# Side-chain recognition between a minibinder and an Enterococcus DUF86 protein

The target was a DUF86 domain-containing protein from Enterococcus.

Target sequence: MEQKDKFSLTNIVIIIDEIRETVTKLGNSFFSFENDSDYQKSVAFSLTQVGEMIRHNLSDELKEKYADISWDHYRLFRNDLVHAYNTIDLKEIWYFVQNDLKPLEEYIRYILVEEQGR

Starting binder sequence: VSFWFFFDDTLFAAHIRARLEKLLDFLEELRNDGDEEDPDDFEEILDVLRNQFFPMADFLKYINDDDLFELVRRTADLLRRLKDEVRRRKDRDR

This is the structural model for those sequences.
């Protein structure tokens, strides 16, 4: 595995863990999220960082080898966040946090173990 | 006006600052250890960090925070200096 892929995968896991810590501290409910704009932007910012690393830093070879997740799902969500001009659908962000981060993290941890010593 | 534009987002600005500070700290570690690294591996990591940095720096257009702006400038300057140093090392080794 290329050093850039290992570095990027490790950082994605770290960011996902930080999002979970934020959710735990600020309230694991859509009500708490919906009523705190700093919470909303901090989470959305972290999600843009995850999608950006997938878009730019992970090699095509890695993404082709480990295709049991849709890497484009995370990249395209980042595009939606970056281009939010008037309103953003907070329910979409909350759904993504609640449902899409755990599969990504678990698969990345699997990749990191699978590539260990290669 | 976009979702990101907000004058009173002190926690959001602090979150970006904290992440930029971690990036800057890592760049300083690379600067201190860079002479011992393979230049190609070092350049590859710098490219990854650059690709993390510039999207973060782009958020300056939504945030009115002079300290954050200065942190972004310091980080950009360090990235540029490290990339120039790697290029000079590769040219010397030819």
């Amino acid at each position: 595995m290329e050093q850039k892929d290992k570095f990027s995968l490790t950082n994605i896991v770290i960011i996902i863990d930080e999002i979970r810590e934020t959710v735990t501290k600020l309230g694991n409910s859509f009500f708490s999220f919906e009523n705190d704009s700093d919470y909303q932007k901090s989470v959305a910012f972290s999600l843009t960082q995850v999608g950006e690393m997938i878009r730019h830093n992970l090699s095509d070879e890695l993404k082709e080898k480990y295709a049991d997740i849709s890497w484009d799902h995370y990249r395209l969500f980042r595009n939606d966040l970056v281009h939010a001009y008037n309103t953003i659908d907070l329910k979409e962000i909350w759904y993504f946090v609640q449902n899409d981060l755990k599969p990504l993290e678990e698969y990345i941890r699997y990749i990191l173990v699978e590539e260990q010593g290669r | 006006v976009s979702f990101w534009f907000f004058f009173d987002d002190t926690l959001f600005a602090a979150h970006i600052r904290a992440r930029l500070e971690k990036l800057l700290d890592f760049l300083e570690e690379l600067r201190n250890d860079g002479d011992e690294e393979d230049p190609d591996d070092f350049e590859e990591i710098l490219d990854v960090l650059r690709n993390q940095f510039f999207p973060m720096a782009d958020f300056l257009k939504y945030i009115n925070d002079d300290d954050l702006f200065e942190l972004v400038r310091r980080t950009a300057d360090l990235l540029r200096r490290l990339k120039d140093e790697v290029r000079r090392r590769k040219d010397r080794d030819r």

All structures here were modelled, so every effect on binding is a prediction rather than a measurement.

## The binder's N-terminal loop and two contact helices

The first mutant carried proline in place of Thr10, aspartate in place of Glu44 and phenylalanine in place of Asn51. Thr10 had grazed target Asp38, Glu44 had rested on target Lys4 near the like-charged Glu2, and Asn51 had touched target His56 while hydrogen-bonding to Asn57. The combination was predicted to be strongly deleterious. No reliable binding arrangement emerged, and the three effects could not be separated.

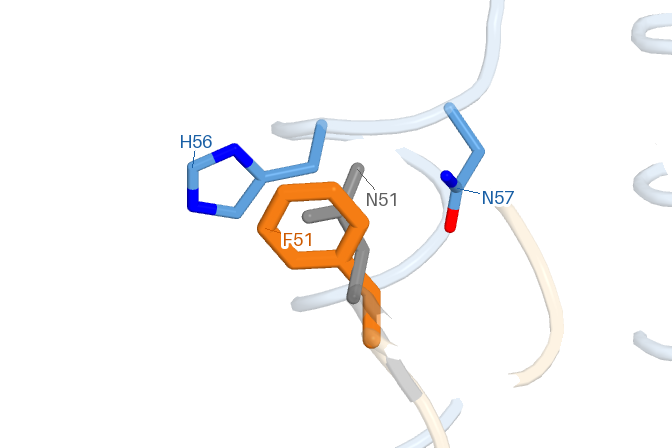
Phenylalanine (orange) in place of binder Asn51 (gray), with target His56 and Asn57 (blue). Only one of the repeated predictions is pictured each time, with dashes for its possible hydrogen bonds; some don't hold up in repeat predictions, and the text doesn't count them.

Next came leucine in place of Phe3, a loop residue that lay against target Gln40, Lys41 and Ala44 and shared a backbone hydrogen bond with Ala84. This single mutation was predicted to be highly deleterious. The binder's placement became uncertain, suggesting that a smaller, branched side chain could not cover the surface as the flat ring had.

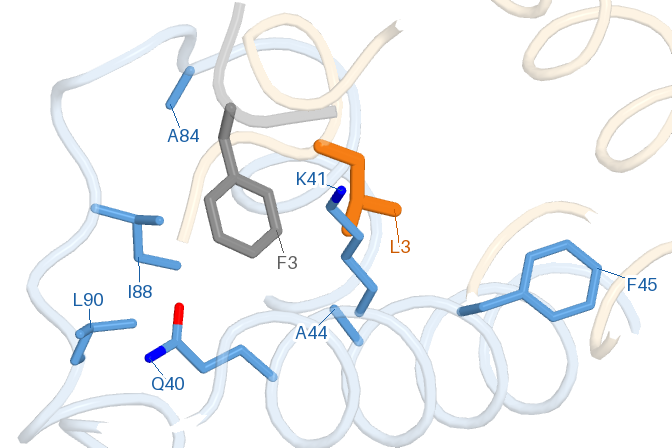
Leucine in place of binder Phe3, near target Gln40, Lys41, Ala44 and Ala84.

Glutamine in place of Leu11 was paired with leucine in place of Glu44. Leu11 had leaned on target Asp38 and hydrogen-bonded to it through the backbone, while Glu44 had adjoined target Lys4 and Glu2. A severely deleterious effect was predicted, with no well-defined complex. Any relief of repulsion from Glu2 may have been outweighed by lost nonpolar packing at binder position 11.

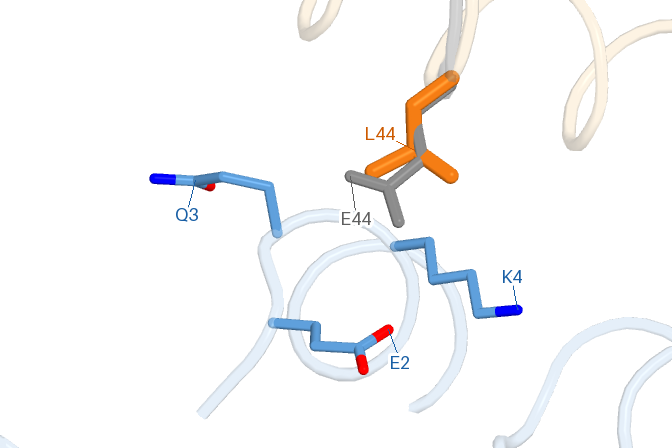
Leucine in place of binder Glu44, overlaid on the earlier design's pose, with target Glu2, Gln3 and Lys4.

Proline in place of Thr10 was then tested alone, at the start of the binder's first helix, where threonine only brushed target Asp38. It too was predicted to be strongly deleterious, leaving no dependable pose. So faint a contact did not explain the result, though proline's rigid backbone and missing amide hydrogen may have disturbed the junction of loop and helix.

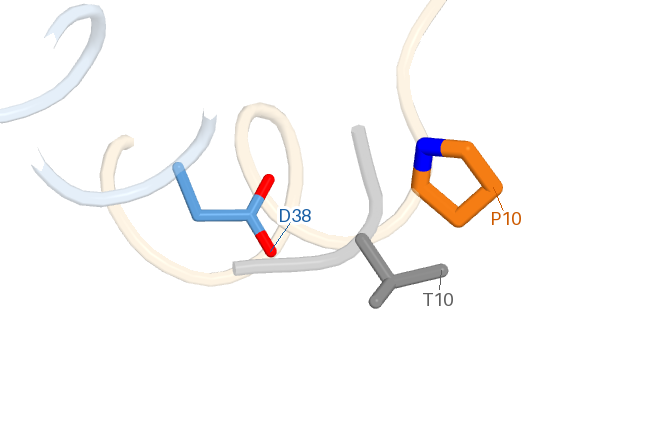
Proline in place of binder Thr10, beside target Asp38.

In the second helix, alanine in place of Met56 shortened a side chain that reached target Phe45 and Gln49. The mutation was predicted to be very deleterious, and the binder found no settled position. A methyl group probably left a gap beside the target's ring that methionine had filled.

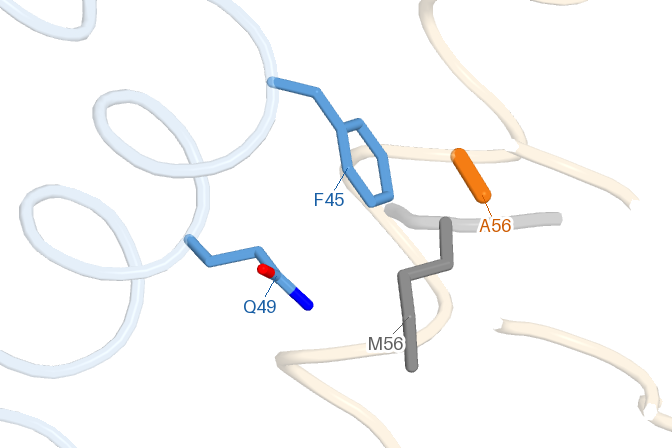
Alanine in place of binder Met56, with target Phe45 and Gln49.

Leucine in place of Ile45 altered the branching of a binder residue resting on target Phe7. This was predicted to be neutral, and the starting sequence remained the best design so far. Leu45 made no lasting target contact and binder Ser2 stopped packing against target Tyr85, but Thr10 gained a backbone hydrogen bond to target Asp38 and Leu11 reached target Ser42. The gains perhaps balanced the losses.

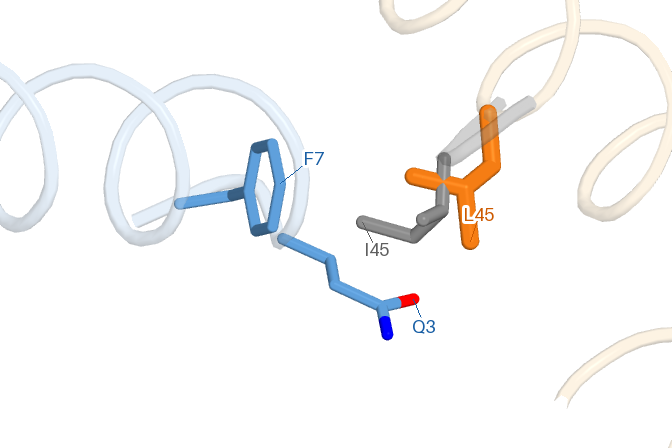
Leucine in place of binder Ile45, near target Gln3 and Phe7.

## The target helix bearing Asp38 and Phe45

Glycine in place of Leu11 removed the side chain that lay against target Asp38. The prediction was strongly deleterious, with no trustworthy bound structure. Glycine could in principle have kept the backbone hydrogen bond, so lost packing or a less stable helix seemed the likelier cause.

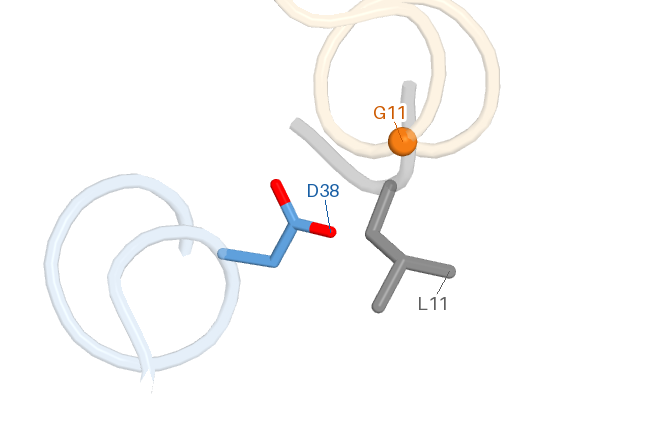
Glycine in place of binder Leu11, beside target Asp38.

Another mutant combined arginine in place of Phe12, glutamate in place of Arg19 and tryptophan in place of Phe59. All three original residues had touched target Phe45. Phe12 had also met target Asp38 and Lys41, while Arg19 had contacted target Ile15, hydrogen-bonded to Ser46 and formed a salt bridge with Glu18. Together the mutations were predicted to be severely deleterious, and no clear pose remained. Charge beside the target's ring, repulsion from Glu18 and crowding by tryptophan were all plausible causes.

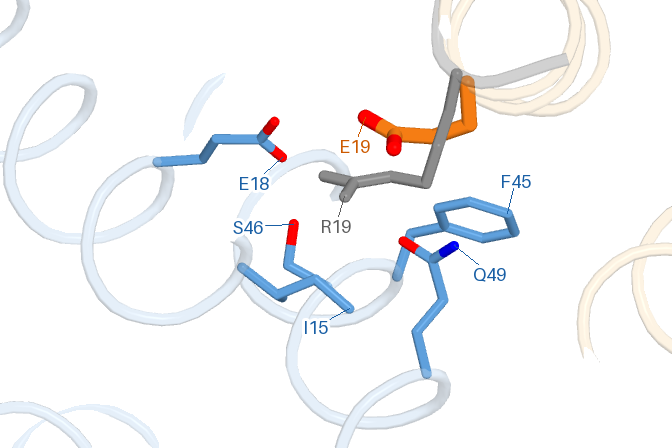
Glutamate in place of binder Arg19, with target Ile15, Glu18, Phe45 and Ser46.

## Around target Phe7, Asn11 and Asn57

Glutamine in place of Phe26 removed a first-helix ring that touched target Phe7. The mutation was predicted to be beneficial, and this mutant became the best design so far. Gln26 hydrogen-bonded to target Asn11, which suggested that the polar border of this nonpolar patch suited an amide better than a ring.

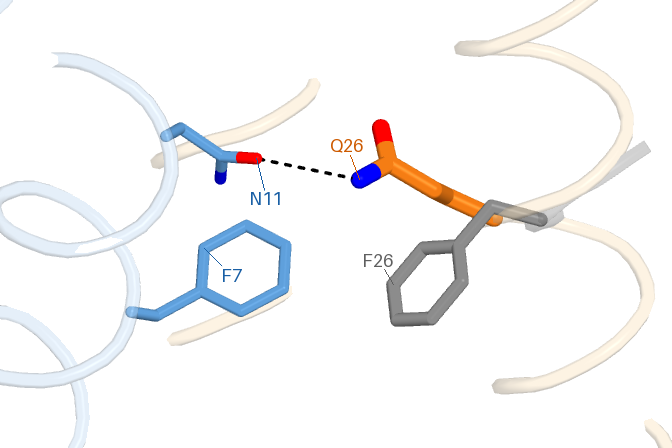
Glutamine in place of binder Phe26, with target Phe7 and Asn11.

On that background came isoleucine in place of Leu11 and phenylalanine in place of Leu49. Leu11 had contacted target Asp38 and Ser42, and Leu49 had lain against target Phe7. The pair was predicted to be highly deleterious, yielded no reliable complex and was dropped. The larger ring may have crowded Phe7, although neither mutation was tested alone.

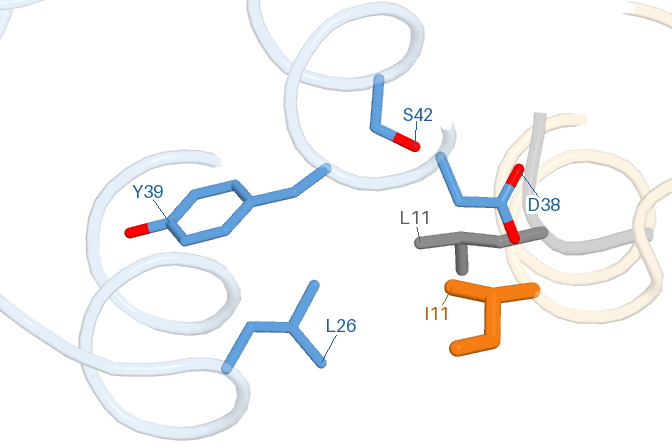
Isoleucine in place of binder Leu11, near target Leu26, Asp38, Tyr39 and Ser42.

Asparagine in place of Gln52 trimmed one methylene from a second-helix residue touching target Met53. Predicted to be beneficial, it was carried forward. Asn52 kept that contact and added a hydrogen bond to target Asn57, although binder Met56 drew away from target Gln49. The shorter side chain apparently positioned its amide better.

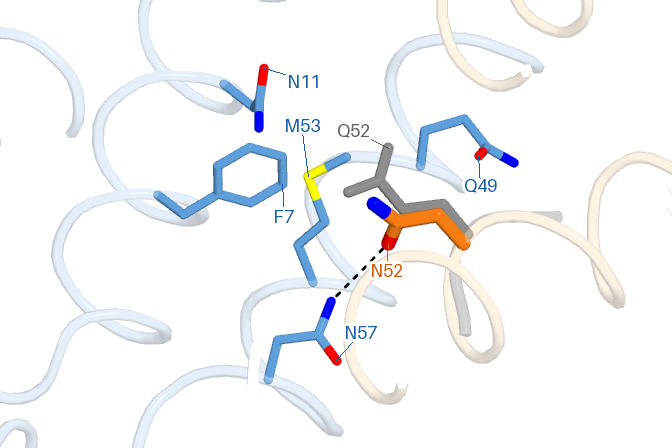
Asparagine in place of binder Gln52, near target Gln49, Met53 and Asn57.

## Polar contacts at target Glu18 and Asn57

Glycine in place of Phe6 accompanied arginine in place of Lys22. Both old residues had made only glancing contacts, Phe6 from the loop with target Lys41, and Lys22 from the first helix with target Asn11 and Ile14. The pair was predicted to be beneficial, and both mutations were kept. Arg22 formed a salt bridge with target Glu18, while Gly6 remained marginal. Binder Leu11 reached target Leu26, Phe12 gained a backbone hydrogen bond to target Ser42, and His15 traded target Phe45 for Thr22. Arginine's longer reach may have helped, as may a more flexible loop.

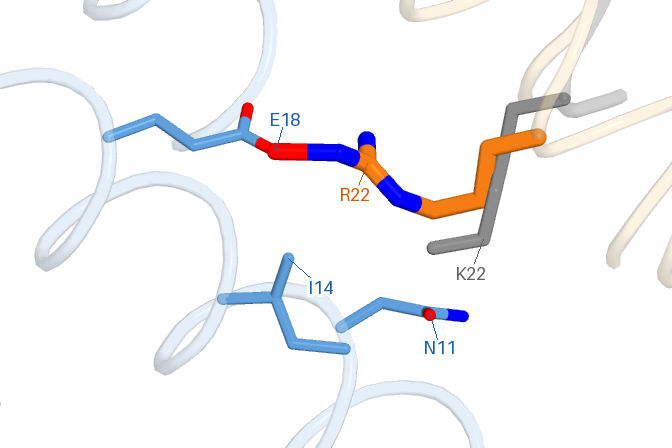
Arginine in place of binder Lys22, with target Asn11, Ile14 and Glu18.

Phenylalanine in place of Asn51 was then tried by itself, removing an amide that hydrogen-bonded to target Asn57. A deleterious effect was predicted, so asparagine stayed. The ring settled against target His56, but that contact apparently did not repay the lost hydrogen bond.

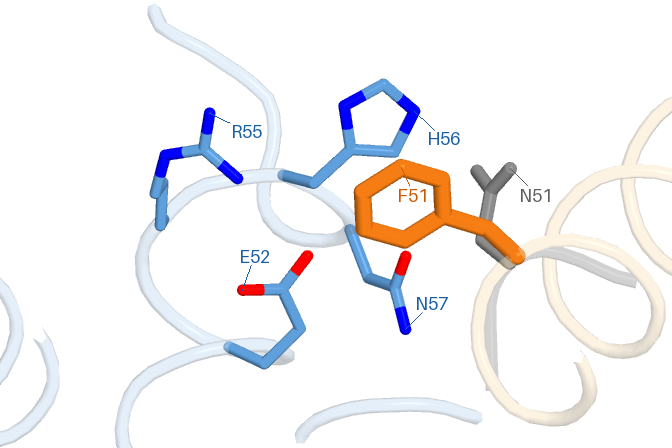
Phenylalanine in place of binder Asn51, with target Glu52, Arg55, His56 and Asn57.

## The binder's first helix against target Lys41, Ser42 and Phe45

The following mutant had asparagine in place of Asp9, isoleucine in place of Leu11 and glycine in place of Arg19. Asp9, in the loop, had formed a salt bridge with target Lys41 but sat near the like-charged Asp38. Leu11 had touched target Leu26, Asp38 and Ser42. Arg19 had paired with target Glu18, hydrogen-bonded to Ser46 and Gln49, and lain along Ile15 and Phe45.

The set was predicted to be beneficial, and all three mutations entered the best design so far. Asn9 hydrogen-bonded to target Lys41, and Ile11 still met target Leu26 and Asp38 while adding a backbone hydrogen bond to Ser42. Gly19 had no persistent partner, but binder Trp4 gained contact with target Leu81, and His15 with target Phe45. Relief of repulsion near Asp38 may have outweighed the loss of arginine's contacts, though no single mutation could be credited. Isoleucine's acceptance here also cast suspicion on Phe49 in the earlier pairing.

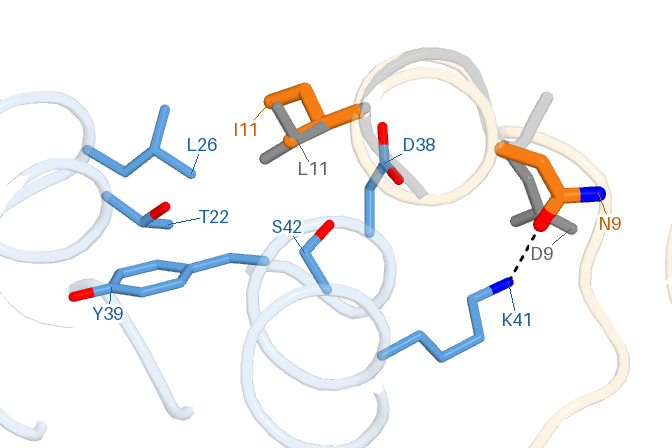
Isoleucine in place of binder Leu11 and asparagine in place of Asp9, near target Leu26, Asp38, Lys41 and Ser42.

Methionine in place of Phe12 changed a residue that rested on target Lys41 and Phe45 and hydrogen-bonded through its backbone to Asp38 and Ser42. The mutation was predicted to be deleterious and was not kept. Met12 touched target Lys41, Ser42 and Phe45, and binder Asp8 gained a backbone hydrogen bond to Lys41. However, binder positions 11 and 12 both exchanged their hydrogen bonds to Ser42 for simple contact, so the rigid ring had probably seated the helix more precisely.

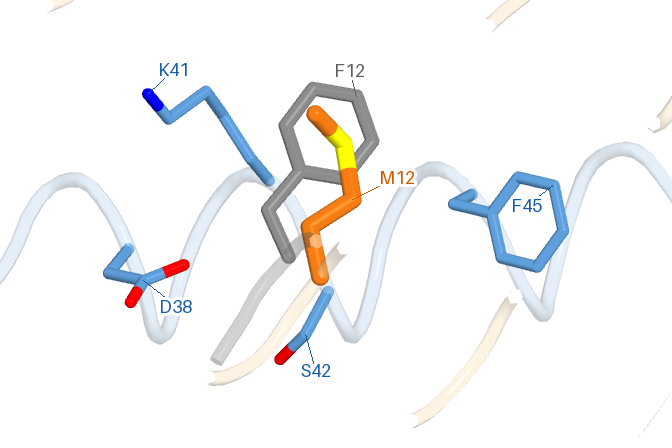
Methionine in place of binder Phe12, with target Asp38, Lys41, Ser42 and Phe45.

Tyrosine in place of Phe12 was combined with valine in place of Ile16 and isoleucine in place of Val48. Phe12 and Ile16 had both met target Phe45, and Val48 had touched target Phe7 and Asn57. These mutations were predicted to be strongly deleterious, left the binder without a definite pose and were discarded. An added hydroxyl, a missing methyl or an extra one could each have upset a close fit.

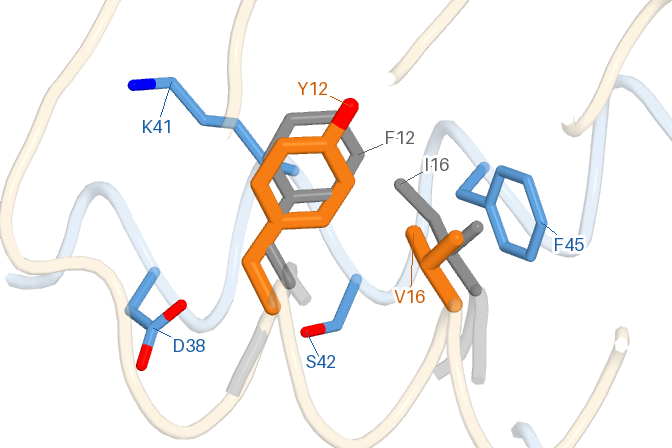
Tyrosine in place of binder Phe12 and valine in place of Ile16, with target Asp38, Lys41, Ser42 and Phe45.

## The whole interface

The best design overall carried Gly6, Asn9, Ile11, Gly19, Arg22, Gln26 and Asn52, a combination predicted to be strongly beneficial relative to the start and modelled with a well-defined interface.

Final binder sequence: VSFWFGFDNTIFAAHIRAGLERLLDQLEELRNDGDEEDPDDFEEILDVLRNNFFPMADFLKYINDDDLFELVRRTADLLRRLKDEVRRRKDRDR

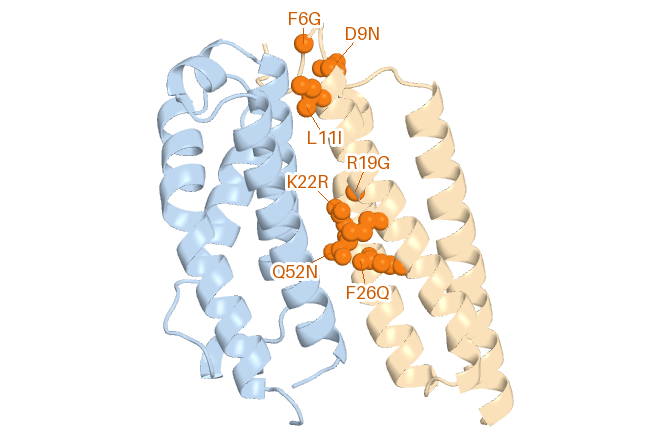
The final complex, with the target pale blue, the binder pale orange and the side chains that differ from the start as orange spheres.

The predictions favored a nonpolar cluster around target Phe45, supplied by binder Trp4, Phe12, Ile16, Met56 and Phe59, with an aromatic ring at position 3 covering the adjoining surface. Leucine or isoleucine suited binder position 11, where the backbone of the first helix hydrogen-bonded to target Asp38 and Ser42. Aliphatic residues at binder positions 45, 48 and 49 covered target Phe7.

Around these patches, the predictions favored amides: binder Gln26 for target Asn11, and Asn51 and Asn52 for target Asn57. An uncharged Asn9 beside target Asp38 and Lys41, and Arg22 opposite target Glu18, were supported only in combination with other mutations, as was glycine at positions 6 and 19. The clearest changes to avoid in the binder were proline at 10, glycine at 11, alanine at 56, phenylalanine at 51 and loss of the ring at 3 or 12.